# Reading side-chain substitutions in a minibinder against an aminomethyltransferase beta-barrel protein

The target is an aminomethyltransferase beta-barrel domain-containing protein from Micrococcales, possibly just one domain of it: MGTDTKTNTVTIGTAELLGVNVIVGDHARWCGPAPEGEVDVLAQVRAHGEQYRAKAWAQGEDLHVHLSESIRGVAPGQSVVLYDDTRVIGSATISSTDRIKRKRPCPQGRRPFRTSR

The starting minibinder has 65 residues: SDELFEEVKRLVLEALKKGEDTATLEFKDGTPANFDIKGVTTINDIHFVVMEMALVYDKYMAENQ

Predicted starting complex, target first:
Amino acid sequence: MGTDTKTNTVTIGTAELLGVNVIVGDHARWCGPAPEGEVDVLAQVRAHGEQYRAKAWAQGEDLHVHLSESIRGVAPGQSVVLYDDTRVIGSATISSTDRIKRKRPCPQGRRPFRTSR
Amino acid sequence: SDELFEEVKRLVLEALKKGEDTATLEFKDGTPANFDIKGVTTINDIHFVVMEMALVYDKYMAENQ
Repeated sequence: MGTDTKTNTVTIGTAELLGVNVIVGDHARWCGPAPEGEVDVLAQVRAHGEQYRAKAWAQGEDLHVHLSESIRGVAPGQSVVLYDDTRVIGSATISSTDRIKRKRPCPQGRRPFRTSR
Repeated sequence: SDELFEEVKRLVLEALKKGEDTATLEFKDGTPANFDIKGVTTINDIHFVVMEMALVYDKYMAENQ
């Protein structure tokens, strides 16, 4: 079922199949003051979609969202909406996405966050 | 800010109450923006559509000032 000249199948297969866990949005809009620093949120990318745990922060009119898990069906041009529990706090238009592999599983419950170096 | 969110939320809720499949936001120049609300049933879905509509409004106003 290939489509030769319409769209790059490799691009669709990569993001569509494996998903993304990083979203950058522009035209960020906040329902109250923009958060200062990083906040824990739930992120939603479709009106009928699930909400996913994420960390988010504002950077000027940009919004950075780092999801705790990879999700599929996310593309530039879509909206991302952020929630604090059940209350919507902001949104942005998705401008880019990325998939970052995390290779530090922590079988003992240690926090796998950065180690200096 | 909150004022736009609440006004857009009112528009979406009215369209849902009428059983319509679209909610329409009209700009000052009479240009309509139609949003698909088919199947919107939860408060979170409503909030998502409302924020999306508010983003469109803000972008339009910035581009047509």

The site combines target strands (Gln44, Ser79, Val81, Tyr83, Val88, Gly90 to Thr93) with loops carrying Arg29, Cys31, Val45 to Gly49, and Gln51. The binder lays its second helix across this surface, with its first helix and a loop alongside. All structures and binding effects here come from a prediction model, and none from laboratory measurement. Each design makes one substitution in the incumbent, the best binder so far.

## Design 1: Lys38Leu

Per the model, Lys38Leu probably impairs recognition of the target. Binder Lys38 sits in a loop and makes a backbone hydrogen bond to target His48, while the variant cannot be placed reliably. Leucine has the same backbone groups, so the harm may be indirect, through loop shape.

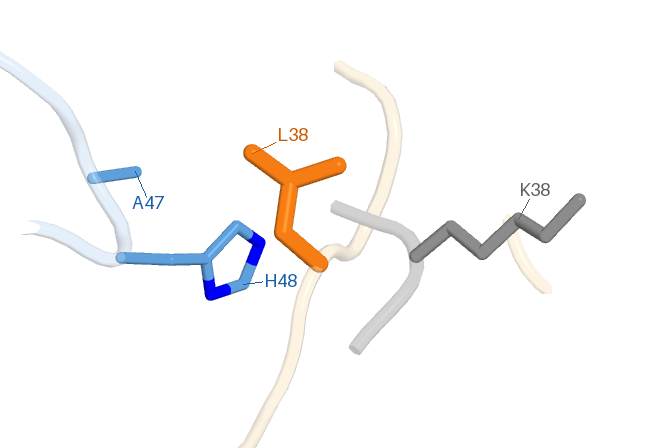
Lys38Leu overlaid on the incumbent's pose, with the old side chain gray, the new one orange, and target Ala47 and His48 blue. Each close-up shows one of several predicted models, with close polar atoms joined by dashes; the discussion ignores those that don't recur across predictions.

## Design 2: Asp2Asn

Asp2Asn: a worse predicted binder. Asp2, in the binder's first helix, only grazes target Cys31 and Gly32, which hardly explains why the pose becomes uncertain. Aspartate often stabilizes the start of a helix, and neutral asparagine may do so less well.

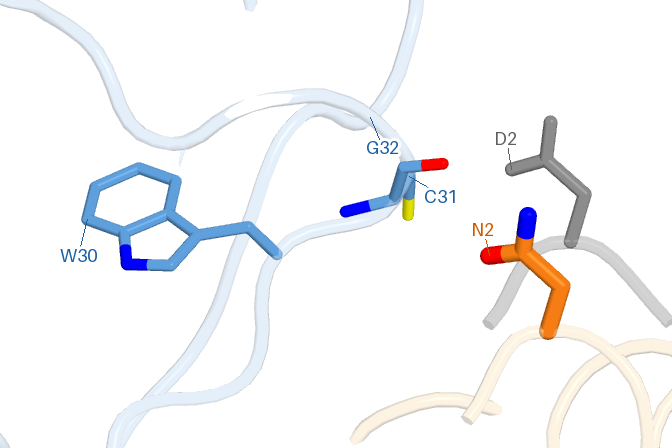
Asp2Asn beside target Trp30, Cys31 and Gly32.

## Design 3: Val40Ser

Here is the call for Val40Ser: predicted binding is down. The binder's loop valine rests against target His48, and with serine no dependable pose emerges. A small polar side chain probably offers the histidine ring too little nonpolar surface.

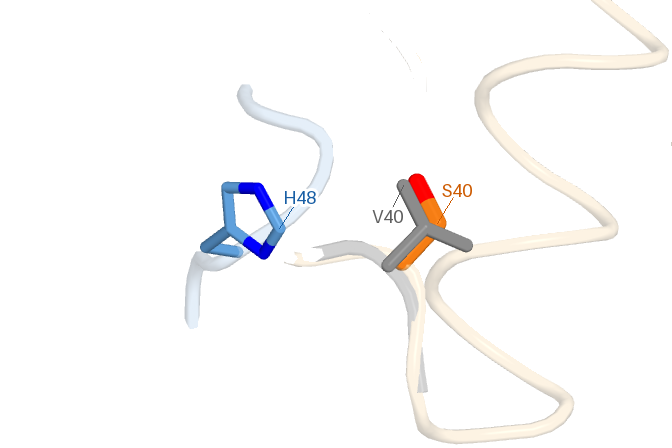
Val40Ser overlaid on the incumbent's pose, near target His48.

## Design 4: His47Glu

When it comes to His47Glu, modelled binding gets worse. His47, on the binder's second helix, lies against target Val88, whereas the variant's placement is unclear. A carboxylate is costly to strip of water and likely makes a poor neighbor for valine.

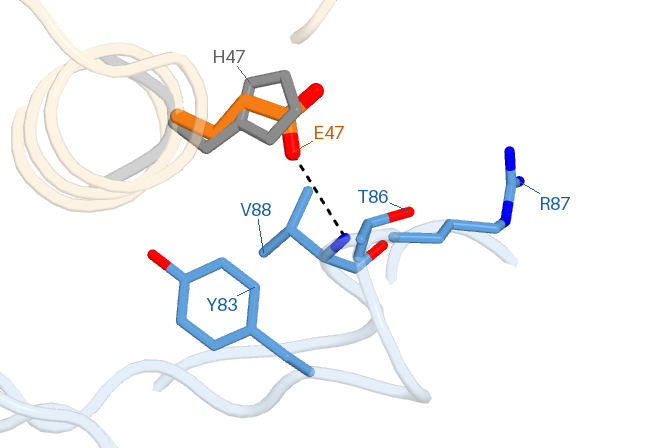
His47Glu with target Tyr83, Thr86, Arg87 and Val88.

## Design 5: Val49Asp

In the Val49Asp variant, the computed interaction with the target is weakened. Binder Val49 only brushes target Ala47, yet aspartate leaves the complex ill defined. Its charge and low helix propensity may disturb the second helix itself.

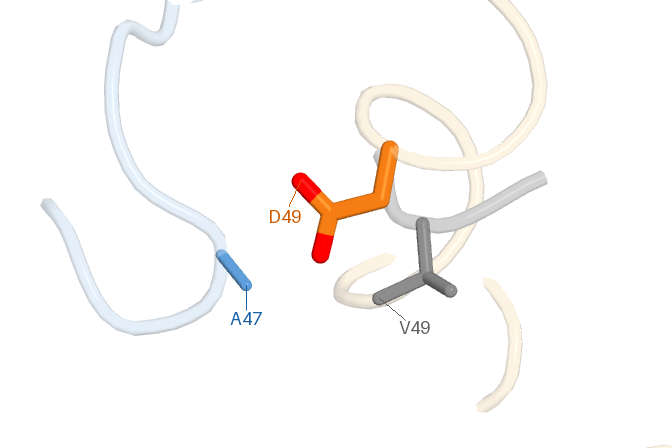
Val49Asp overlaid on the incumbent's pose, near target Ala47.

## Design 6: Asn44Ser

Asn44Ser is predicted to be unfavorable for binding. Asn44, early in the binder's second helix, has a backbone hydrogen bond to target Tyr83. Serine could make that bond too, so the contact does not explain why the variant lacks a reliable pose.

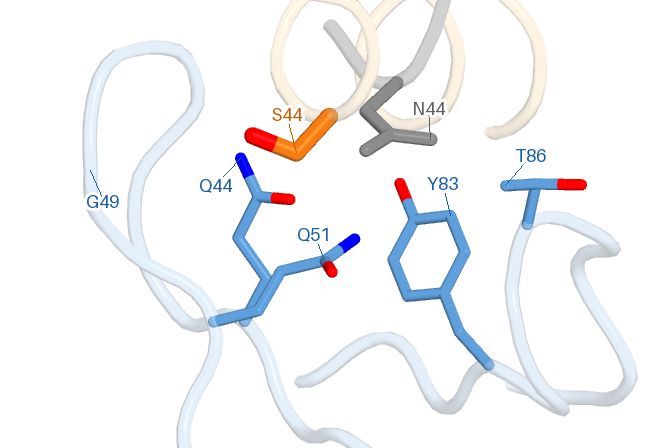
Asn44Ser among target Gln44, Gly49, Gln51 and Tyr83.

## Design 7: Leu4Asn

Per the model, Leu4Asn probably harms recognition of the target. Leu4, on the binder's first helix, leans on target Arg29, and with asparagine the binding mode is unresolved. The polar amide may suit arginine's aliphatic stem, or the binder's own packing, less well.

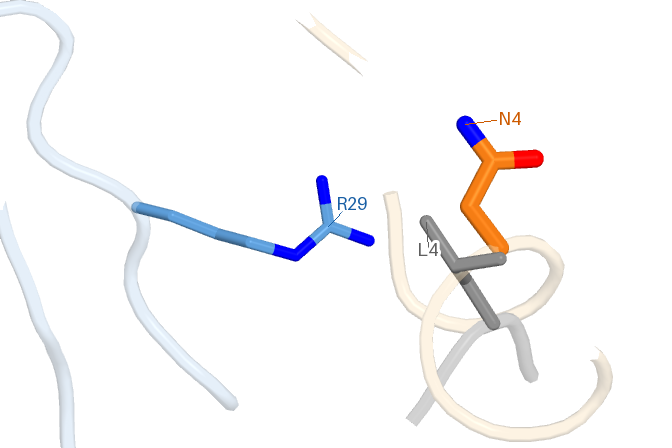
Leu4Asn next to target Arg29.

## Design 8: Asp2Glu

Asp2Glu: a worse binder, by prediction. The glancing contact with target Cys31 and Gly32 again gives way to an uncertain pose. Glutamate keeps the charge and asparagine roughly keeps the size, so binder position 2 may need both together.

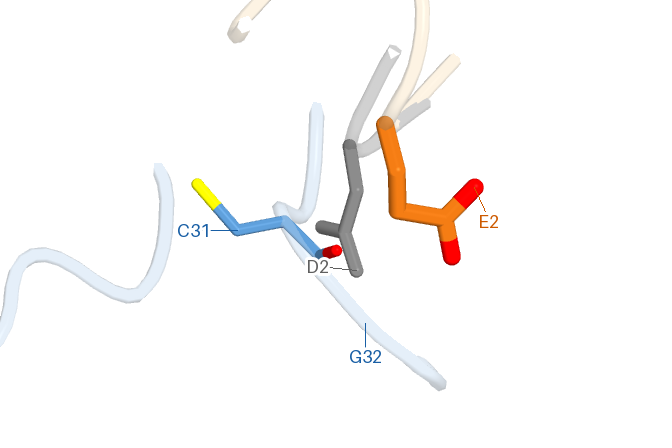
Asp2Glu beside target Cys31 and Gly32.

## Design 9: Ala33Val

The call for Ala33Val is that computed binding is down. Ala33, in the binder's second strand, has no lasting contact with the target, so contacts cannot explain the variant's unreliable placement. Extra bulk might strain the fold. The starting sequence is still the incumbent.

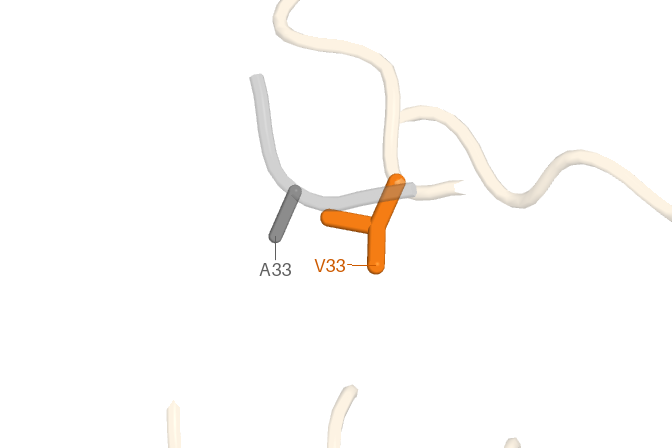
Ala33Val, with no target residue near enough to draw.

## Design 10: Ala54Leu

When it comes to Ala54Leu, predicted binding gets better. Both side chains meet target Arg29 from the second helix, but leucine can plausibly cover more of its stem. Elsewhere, binder Asp45 gains a hydrogen bond to target Gln44, binder Phe48 gains a backbone hydrogen bond to target Tyr83, and binder Leu4 leaves Arg29. Some of the benefit may come from this resettling. Leu54 is carried forward.

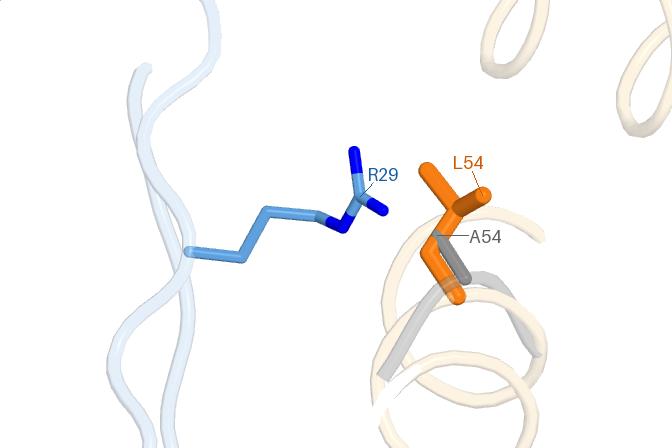
Ala54Leu next to target Arg29.

## Design 11: Asn44Lys

In the Asn44Lys variant, the modelled interaction is greatly strengthened. Binder residue 44 keeps its backbone hydrogen bond to target Tyr83 but stops packing against that residue. It now hydrogen bonds to the backbone of target Gly49 and lies along target Gln51. Lysine's length probably lets its amine reach a carbonyl that asparagine and serine cannot. The incumbent now carries Lys44 and Leu54.

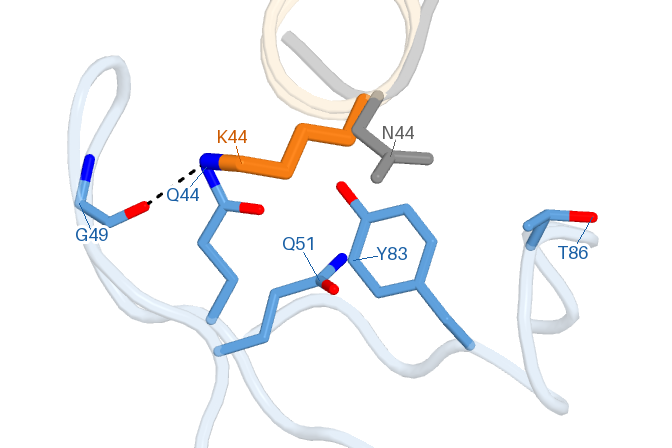
Asn44Lys among target Gln44, Gly49, Gln51 and Tyr83.

## Design 12: Leu54Ile

Leu54Ile is strongly unfavorable for predicted binding. Isoleucine still meets target Arg29, and binder Glu52 even gains packing against target Ser79, so the contacts do not account for the drop. Branching next to the backbone may fit this helical position less well than leucine's shape.

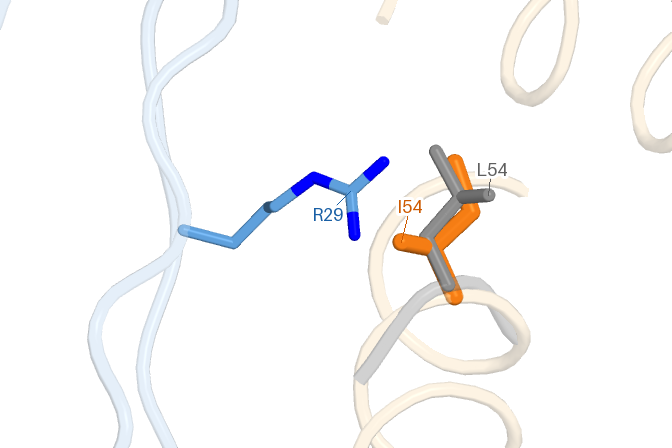
Leu54Ile next to target Arg29.

## Design 13: Leu55Lys

Per the model, Leu55Lys probably impairs recognition severely. Binder Leu55 covers target strand residues Ser91 and Ala92, and the lysine variant finds no convincing pose. The likely cost is a charge placed where a nonpolar side chain sits snugly.

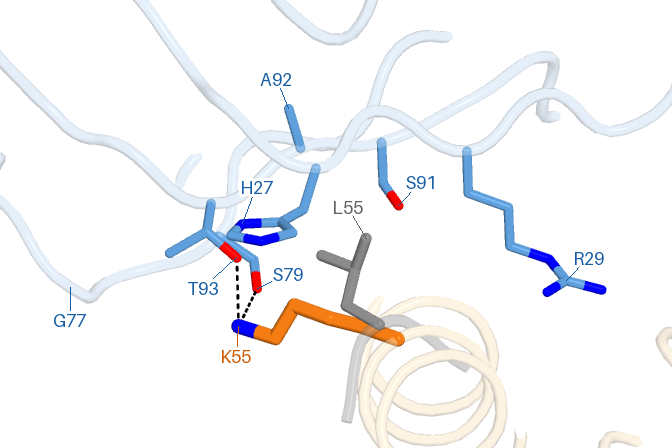
Leu55Lys with target His27, Arg29, Ser91, Ala92 and Thr93.

## Design 14: Glu52Val

Glu52Val: essentially no change in expected binding. Either side chain only skims target Ser79 from the second helix, suggesting that the charge contributes little here. The incumbent keeps Glu52.

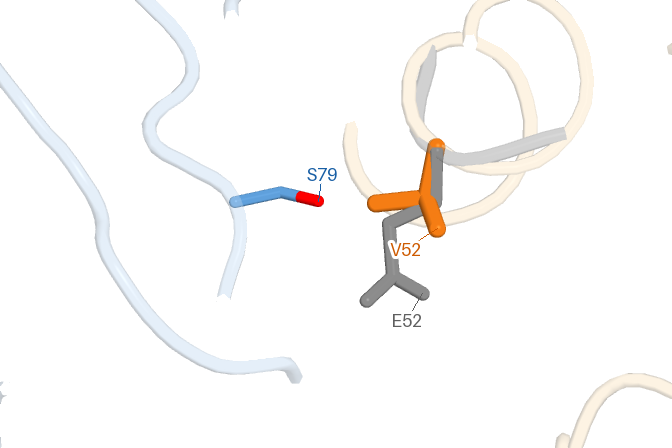
Glu52Val near target Ser79.

## Design 15: Lys44Glu

Here is the call for Lys44Glu: modelled binding is sharply down. Glutamate keeps the backbone bond to target Tyr83 and packs against it as asparagine does, but loses target Gly49 and Gln51. A carboxylate cannot donate a hydrogen bond to a carbonyl, which supports the idea that this position favors a long donor.

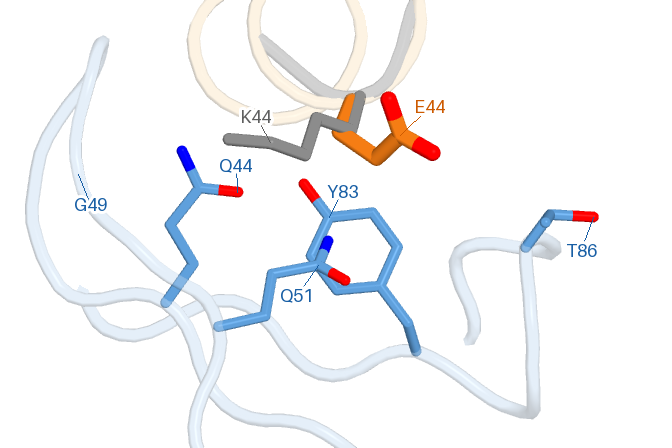
Lys44Glu among target Gln44, Gly49, Gln51 and Tyr83.

## Design 16: Glu52Tyr

With Glu52Tyr, computed binding gets much worse. Tyrosine, like glutamate, has only marginal contact with target Ser79, so the contacts offer no explanation. Since valine is tolerated, the ring's bulk is a possible cause.

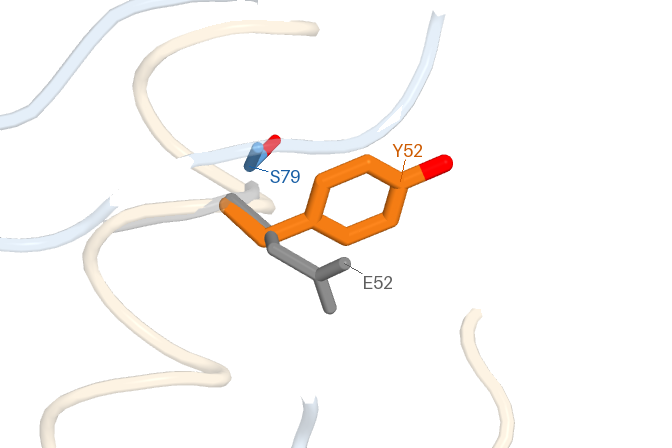
Glu52Tyr near target Ser79.

## Design 17: Val40Leu

In the Val40Leu variant, the predicted interaction is preserved. In this incumbent, binder Val40 only grazes target Ala47 and His48. Leucine settles against His48 without a clear benefit, so Val40 stays. Given the serine result in the starting sequence, nonpolar character may matter more here than size.

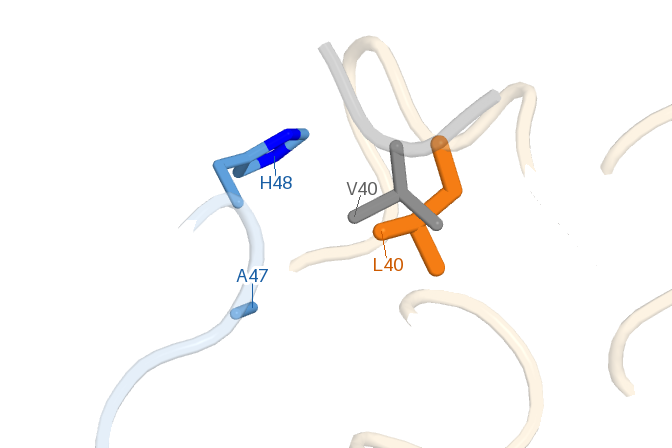
Val40Leu near target Ala47 and His48.

## Design 18: Phe48Arg

Phe48Arg is expected to be highly unfavorable for binding. Binder Phe48 nestles among target Gln44, Val45, Arg46, Ala47, Ser79 and Val81, and with arginine the model cannot settle on a complex. This probably reflects both losing the ring and forcing a charge into a partly nonpolar patch beside Arg46.

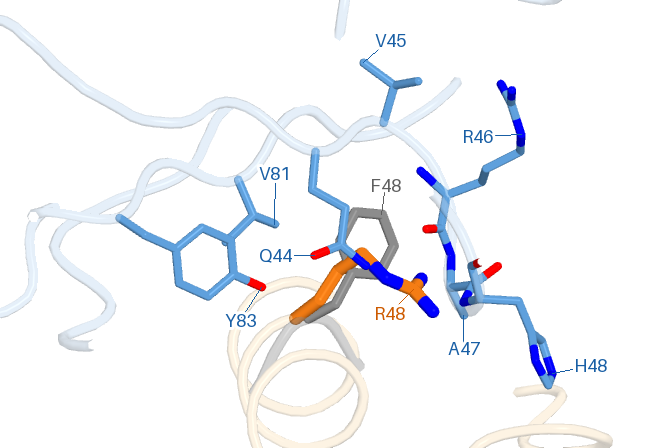
Phe48Arg overlaid on the incumbent's pose, with target Gln44 to His48, Val81 and Tyr83.

## The final design and what this target wants

The best overall is design 11, which carries Ala54Leu and Asn44Lys. It is predicted to bind far better than the start, with a confidently modelled interface.

Final sequence: SDELFEEVKRLVLEALKKGEDTATLEFKDGTPANFDIKGVTTIKDIHFVVMEMLLVYDKYMAENQ

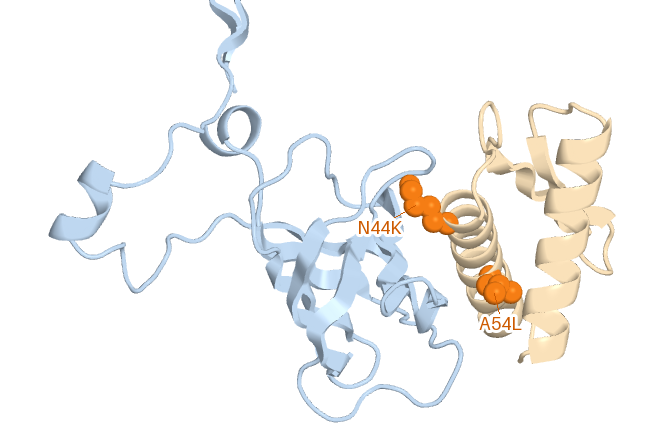
The final complex, with the target pale blue, the binder pale orange, and binder Lys44 and Leu54 as orange spheres.

The predictions favor a helix that presents a nonpolar face to the target's strands. On the binder, that means aromatic Phe48 between target Val81 and the Val45 to Ala47 loop, Leu55 over target Ser91 and Ala92, and His47 against target Val88. Binder Met51 and Phe5 also pack around target Val88, though neither is varied here.

At one end of this face, the model prefers a long hydrogen-bond donor, lysine, at binder position 44, reaching the backbone of target Gly49. At the other, it prefers leucine over alanine or isoleucine at binder position 54, against target Arg29. Binder Asp58 forms a salt bridge with that arginine, and binder Asp45 hydrogen bonds to target Gln44 and His48, although the importance of both aspartates is untested. In the binder loop near target His48, the predictions favor keeping Lys38 and a nonpolar residue at 40.

On the binder, they argue against the charged replacements tried at 47, 48, 49 and 55, serine or glutamate at 44, and tyrosine at 52. They also favor retaining Asp2, Leu4 and Ala33, a reminder that a residue with little target contact is not necessarily free to change.